# Designing a minibinder against ABC-three component system middle component 6

The site considered here, on ABC-three component system middle component 6 from Vibrio, poses a problem of mixed chemistry. Its helices present aromatic rings and aliphatic side chains, interspersed with hydroxyl groups and bordered by loops. A binder must cover the nonpolar surface while leaving polar groups a partner or access to water. All structures and binding effects below are model predictions rather than experimental findings.

Target sequence: MIINNVQSPTLSLYYIGANIISLIKGHQFNSICPTLLFHEYCKKFNIISYSYFVNGLDWLYITQTIDINDHGDLLLCNL

Starting minibinder, 71 residues: PELSEIINELLLKAWRELYREASKKSKKELRELGNKIEAEILKFASEEEREHIIGIFEALMNALLGEEDDN

Folding the sequences together gives this model.
Amino acid sequence: MIINNVQSPTLSLYYIGANIISLIKGHQFNSICPTLLFHEYCKKFNIISYSYFVNGLDWLYITQTIDINDHGDLLLCNL
Amino acid sequence: PELSEIINELLLKAWRELYREASKKSKKELRELGNKIEAEILKFASEEEREHIIGIFEALMNALLGEEDDN
Repeated sequence: MIINNVQSPTLSLYYIGANIISLIKGHQFNSICPTLLFHEYCKKFNIISYSYFVNGLDWLYITQTIDINDHGDLLLCNL
Repeated sequence: PELSEIINELLLKAWRELYREASKKSKKELRELGNKIEAEILKFASEEEREHIIGIFEALMNALLGEEDDN
């Protein structure tokens, strides 16, 4: 039985969240669709599951770091 | 190993404050604020948690400040 392949899901969320912010800030556009962002994440940093990536997005959303527009694209709050 | 509940609460509050302040402060001011908040949180950390907190703050501050690419 595998308890968890990563050290801590919570620790991973902080790093995933920070990396996502860095990606969106470095992008030329003010918003980006989640699938493209995930692709860029795995390309620049490391391969993670999409569910782990979504958990990072959820964390950023509840901390008011990102928002989602009516088209389903992600954008940084307060920028 | 997980971060303690109090550390997670402190990190959540720190993240929200630093992100809110990022549009209002210079890079130097934001770094100073981040260093102060990190130091306060480390007072509550176990030895194992300490390295995780330091790494998390470095990642957060790099994301907020950019990596000196302000061309």

The binder meets the target mainly through its first and third helices. Each variant is built on the current lead, the best design so far, and compared with it. The starting design is the first lead.

## Leu60 to Gln

Replacing Leu60 with Gln in the binder's third helix is strongly disfavored by the calculation. Leu60 only grazes target Ala18, yet with Gln the model finds no reliable binding arrangement. So light a contact does not explain the loss. The leucine may support the binder's own fold, a role that a polar amide would fill poorly.

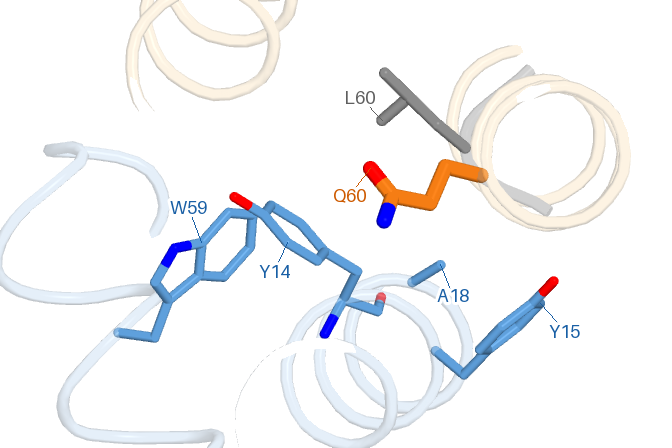
Leu60 to Gln, overlaid on the earlier pose near target Tyr14, Tyr15, Ala18 and Trp59, with the old side chain gray, the new one orange and target residues blue. Each close-up shows one of several predicted models, with close polar atoms joined by dashes; some don't hold up in repeat predictions, and the text doesn't count them.

## Asn8 to Asp

Changing Asn8 to Asp in the first helix is predicted to diminish binding. Both side chains hydrogen-bond to target Tyr14. Elsewhere, binder Leu3 leaves target Leu11, and the backbone of binder Ile56 loses its hydrogen bond to target Tyr15. A carboxylate is costlier to remove from water than an amide, which may matter at this spot.

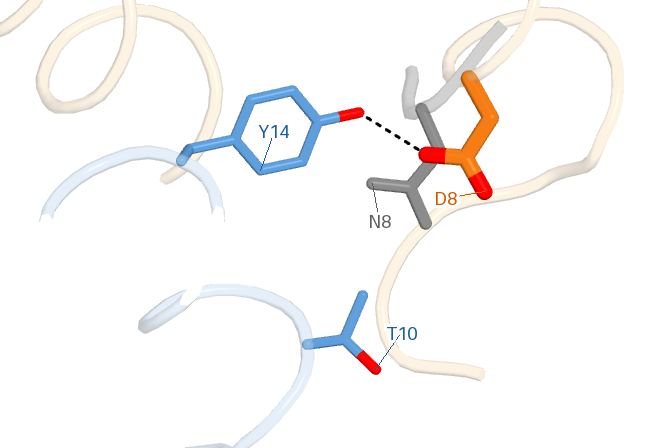
Asn8 to Asp beside target Thr10 and Tyr14.

## Ile56 to Gln

The calculation strongly disfavors Ile56 to Gln in the third helix. Ile56 lies against target Tyr14 and Tyr15, and its backbone hydrogen-bonds to the latter. The Gln variant cannot be placed with confidence, plausibly because a flexible polar chain fits these rings less well than a branched hydrocarbon.

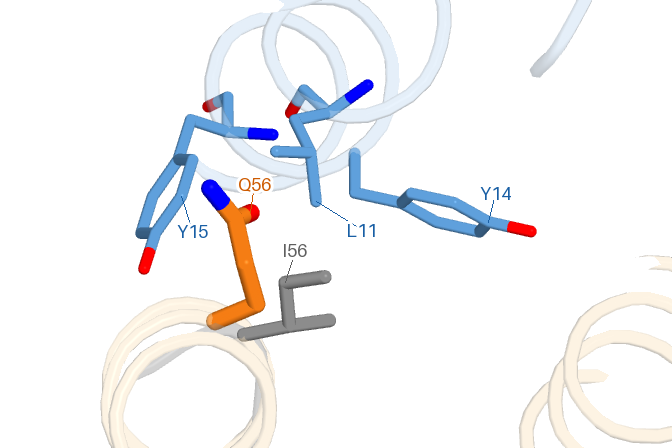
Ile56 to Gln, overlaid on the earlier pose near target Leu11, Tyr14 and Tyr15.

## Pro1 to Met and Ala63 to Lys

Together, Pro1 to Met at the N-terminus and Ala63 to Lys in the third helix are predicted to diminish binding sharply. Pro1 merely brushes target Ser8 and Leu11, whereas Ala63 sits against target Ala18 and Ile21, with a backbone hydrogen bond to target Lys25. No dependable complex emerges. A long, charged lysine could crowd that nonpolar patch, but the two effects cannot be separated.

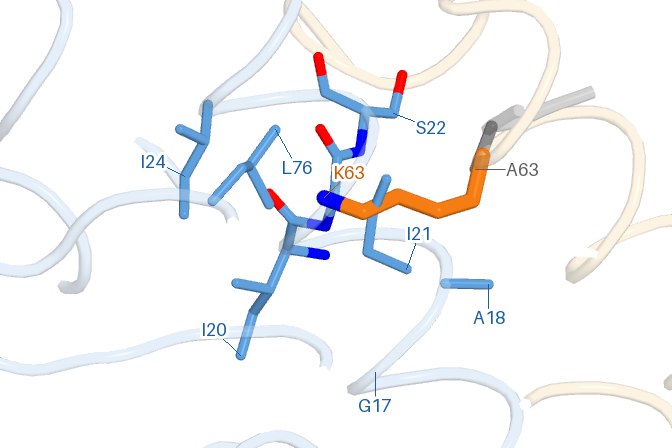
Ala63 to Lys, overlaid on the earlier pose near target Gly17, Ala18, Ile21 and Ser22.

## Leu11 to Asn

Binder Leu11 to Asn, in the first helix, is heavily disfavored by the calculation. The leucine rests on target Tyr14, and with Asn the binding geometry becomes uncertain. The shorter, polar side chain probably gives that ring poorer cover.

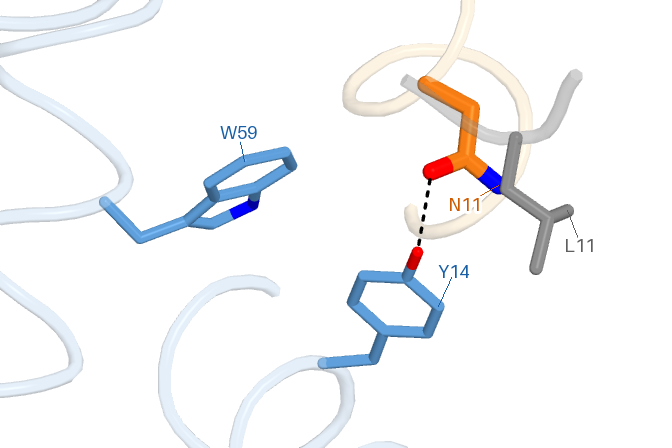
Binder Leu11 to Asn near target Tyr14 and Trp59.

## Tyr19 to Val

Replacing Tyr19 with Val in the first helix is predicted to boost binding greatly. Tyr19 touches target Thr65 and Cys77 and hydrogen-bonds to the Cys77 backbone. Val keeps only the Thr65 contact, but new packing appears elsewhere: binder Glu2 and Ile56 reach target Leu11, and binder Trp15 reaches target Tyr14.

A compact nonpolar residue may let the whole binder settle more closely, outweighing the lost hydrogen bond. This variant becomes the current lead.

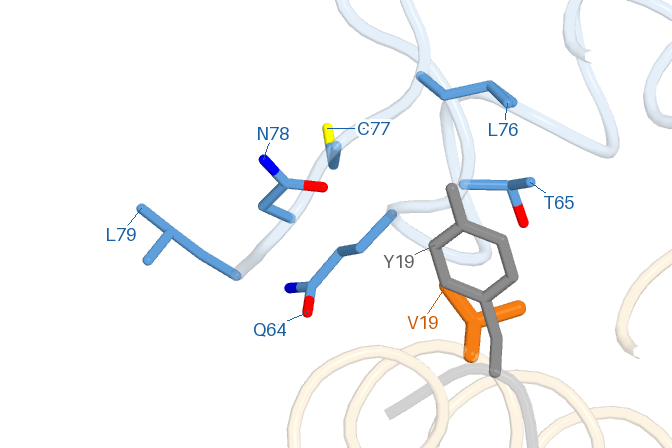
Tyr19 to Val among target Gln64, Thr65, Cys77 and Asn78.

## Val19 to Gln

At the same position, Val19 to Gln is strongly disfavored by the calculation. Val contacts target Thr65, while the Gln variant has no trustworthy pose. With the tyrosine comparison, this suggests that a small hydrocarbon suits the position better than a longer side chain with a polar tip. Val19 stays.

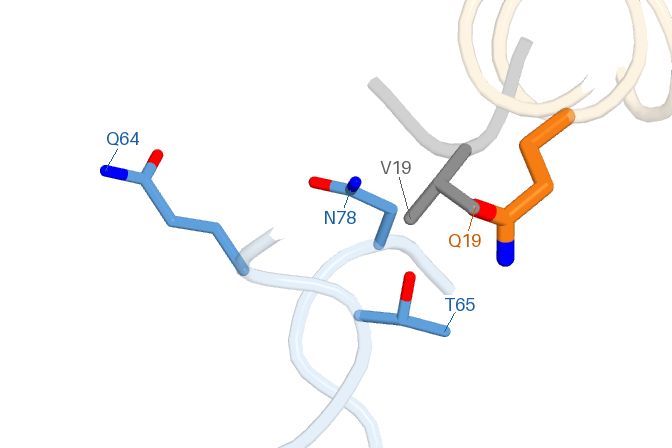
Val19 to Gln near target Gln64, Thr65 and Asn78.

## Trp15 to Phe and Glu47 to Pro

Predicted binding is greatly diminished when Trp15 becomes Phe in the first helix and Glu47 becomes Pro in the third. Trp15 nestles among target Tyr14, Gly17, Ala18, Ile21, Trp59, Leu60 and Thr63, and hydrogen-bonds to target Thr65. Glu47 has no persistent target contact.

The model cannot dock this variant convincingly. Phe is smaller and lacks the indole NH, while proline can disturb a helix, so either replacement could contribute.

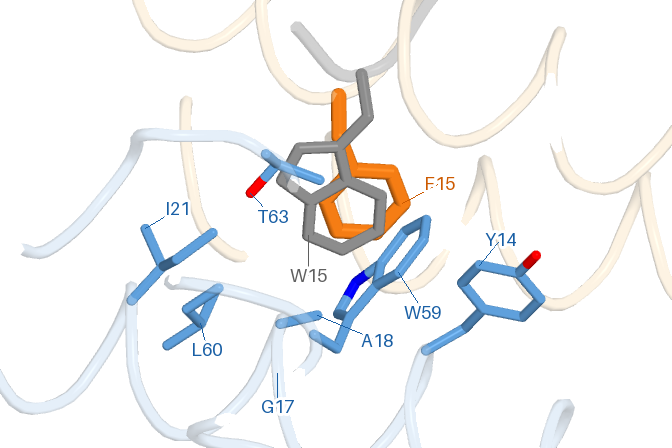
Trp15 to Phe among target Tyr14, Gly17, Ala18, Ile21, Trp59, Leu60 and Thr63.

## Leu3 to Ala

Shortening Leu3 to Ala in the N-terminal loop is predicted to diminish binding substantially. Leu3 covers target Leu11 and Tyr14, whereas Ala makes no lasting contact. Binder Glu2 also leaves target Ser8 and Leu11, and the Ile56 backbone bond to target Tyr15 disappears, although binder Leu12 gains contact with target Thr63. The leucine appears to tether this loop to the target.

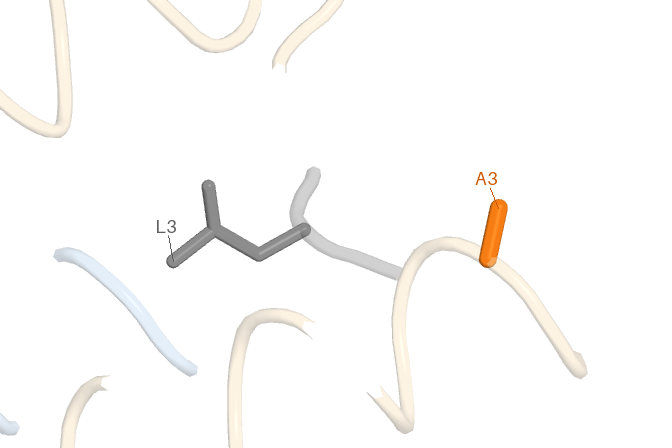
Leu3 to Ala, with the old binder overlaid on the new pose and no target residue close enough to draw.

## Ile56 to Leu

The calculation strongly disfavors Ile56 to Leu. Leu still touches target Leu11, Tyr14 and Tyr15, but the backbone hydrogen bond to Tyr15 is lost, as is binder Glu2's contact with target Leu11. These isomers differ in where they branch, so shape seems to matter here as well as nonpolar character.

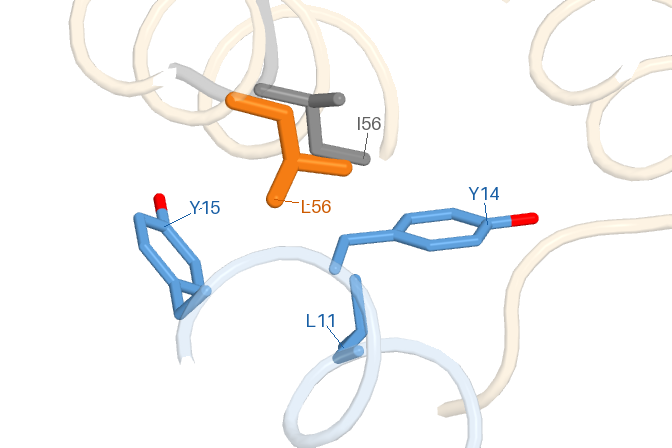
Ile56 to Leu against target Leu11, Tyr14 and Tyr15.

## Trp15 to Leu and Ile56 to Val

Combining Trp15 to Leu with Ile56 to Val is predicted to diminish binding severely. No credible pose remains to compare with the tryptophan's broad contacts or the isoleucine's hold on the target tyrosines. Both replacements remove nonpolar volume and may leave gaps, but their individual costs are unknown.

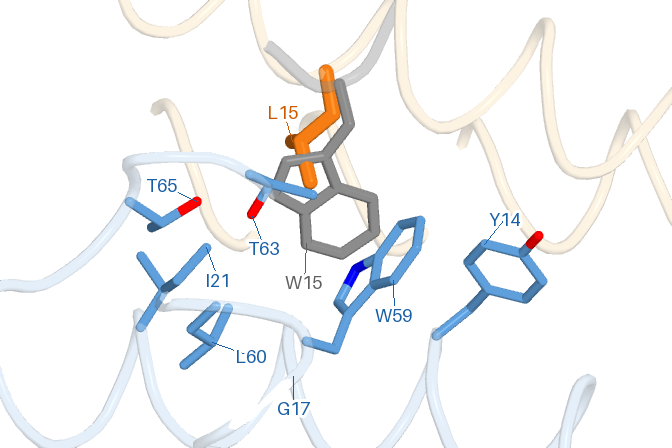
Trp15 to Leu, overlaid on the earlier pose near target Tyr14, Ile21, Trp59, Leu60, Thr63 and Thr65.

## Arg20 to Val and Gly66 to Arg

Arg20 to Val in the first helix, paired with Gly66 to Arg in the C-terminal loop, is heavily disfavored by the calculation. Arg20 has no regular target partner, and Val only skims target Asn78. Gly66 lightly touches target Lys25, whereas Arg66 hydrogen-bonds to target Ser22 but approaches the like charge of target Lys44.

Binder Glu2 also loses target Ser8 and Leu11, and Ile56 loses that same leucine. Charge repulsion may outweigh the new hydrogen bond, though neither replacement is tested alone.

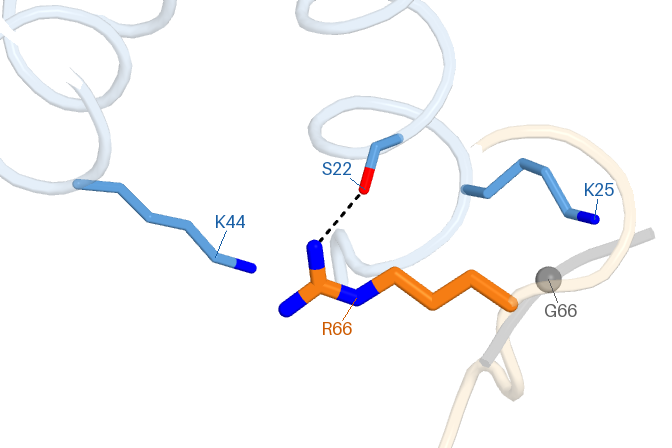
Gly66 to Arg near target Ser22, Lys25 and Lys44.

## Gly55 to Ala

Gly55 to Ala in the third helix leaves predicted binding essentially unchanged. Gly scarcely meets target Tyr15, while Ala packs against both it and target Pro9. The binder shifts: its Glu51 and His52 gain target Pro9, and its Ala63 gains target Ser22. Meanwhile, binder Glu2 and His52 lose target Leu11, and Glu2 loses target Ser8. Gains and losses apparently cancel, and the current lead keeps Gly55.

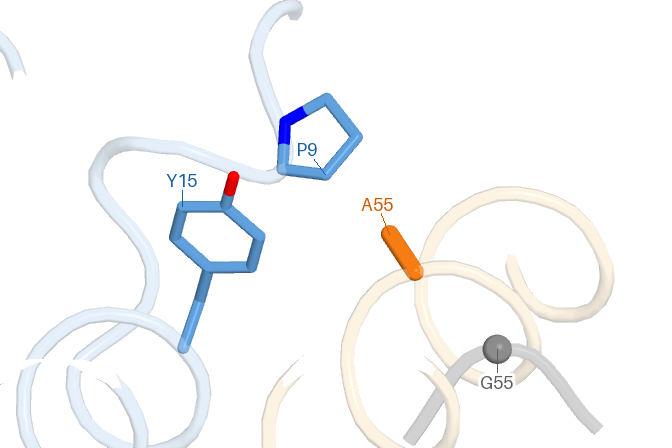
Gly55 to Ala beside target Pro9 and Tyr15.

## Asn8 to His and Leu12 to Glu

The first-helix pair Asn8 to His and Leu12 to Glu is favored by the calculation. His preserves the hydrogen bond to target Tyr14 and adds packing against Tyr14 and target Trp59. Glu12 contacts Trp59, as Leu12 does in the current lead.

An imidazole offers both hydrogen bonding and a flat surface for aromatic neighbors, while glutamate can pack through its methylene groups. The ring is a plausible source of the gain, but credit belongs to the pair. Both replacements join Val19 in the current lead.

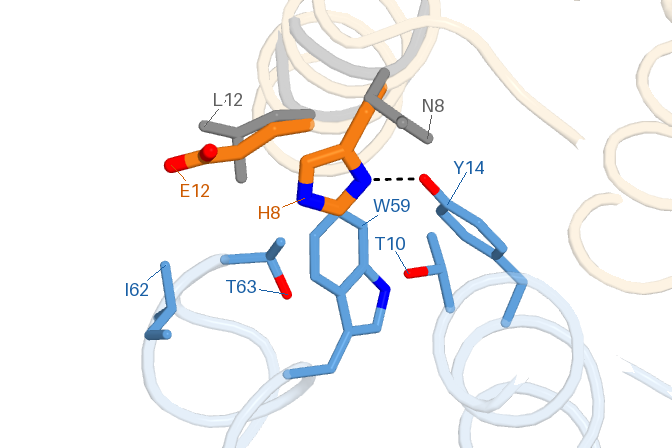
Asn8 to His and Leu12 to Glu near target Thr10, Tyr14, Trp59, Ile62 and Thr63.

## Trp15 to Phe

On its own, Trp15 to Phe is predicted to diminish binding drastically. Of the tryptophan's partners, Phe retains only target Trp59, and the hydrogen bond to target Thr65 is gone. The backbone bonds from binder Ile56 to target Tyr15 and from binder Ala63 and Leu64 to target Lys25 also vanish, though Ala63 gains target Ser22.

This variant isolates position 15. Aromatic character alone seems insufficient, and the indole's size and NH probably help seat the whole binder.

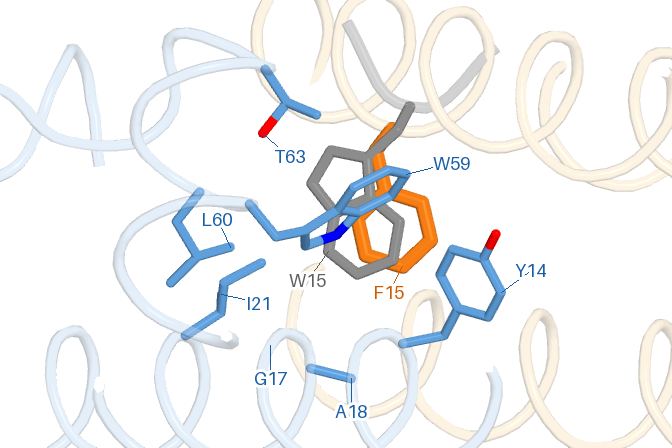
Trp15 to Phe among target Tyr14, Gly17, Ala18, Ile21, Trp59, Leu60 and Thr63.

## Trp15 to Phe and Ala59 to His

The calculation strongly disfavors Trp15 to Phe combined with Ala59 to His in the third helix. Phe reaches only target Ile21 and Trp59. His59 keeps the alanine's contact with target Tyr15, adds target Ala18 and hydrogen-bonds to target Asn19. However, binder His8 loses target Trp59, and binder Ala63 trades target Ile21 and Lys25 for Ser22. The histidine's new contacts apparently cannot make up for the missing indole.

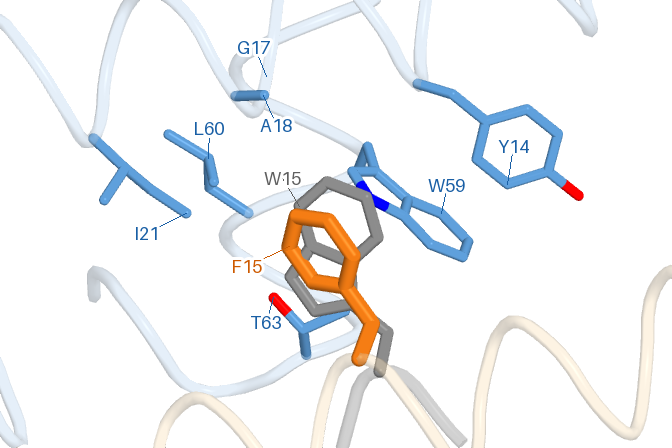
Trp15 to Phe in the double variant, near target Tyr14, Ala18, Ile21, Trp59, Leu60 and Thr63.

## The final design

The best design overall carries Asn8 to His, Leu12 to Glu and Tyr19 to Val. The calculation strongly favors it over the starting design and models its interface with confidence.

Final sequence: PELSEIIHELLEKAWRELVREASKKSKKELRELGNKIEAEILKFASEEEREHIIGIFEALMNALLGEEDDN

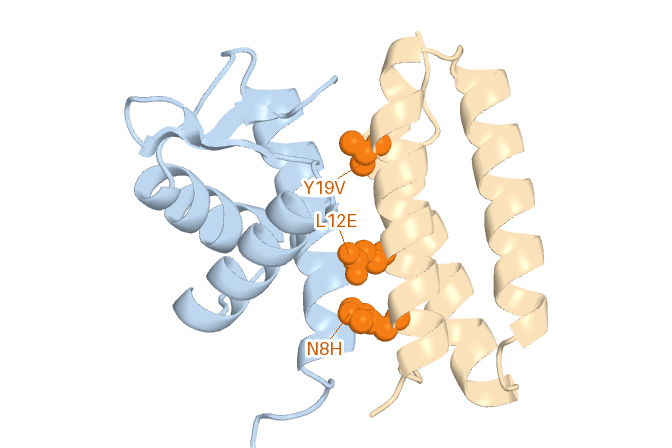
The whole final complex, with the target pale blue, the binder pale orange and the side chains at replaced positions 8, 12 and 19 as orange spheres.

## What this target wants from a binder

The predictions favor a nonpolar interface built around binder Trp15, which spans the target's helical surface and hydrogen-bonds to its Thr65. Binder Leu3, Leu11 and Ile56 cover the patch formed by target Leu11, Tyr14 and Tyr15, with isoleucine's particular shape preferred at position 56. Binder Leu60 is worth retaining despite its light contact, and the small Ala63 lies against target Ala18 and Ile21.

Around this center, the predictions favor compact, nonpolar Val at binder position 19 and, as a pair, His8 and Glu12 beside target Tyr14 and Trp59. Binder position 55 tolerates Gly or Ala.

They argue against shrinking binder Trp15 or Leu3, putting polar amides at binder positions 11, 19, 56 or 60, and using Asp at position 8. More tentatively, they discourage long, positively charged side chains at binder positions 63 and 66. Throughout, a new hydrogen bond is a poor guide unless the surrounding packing survives.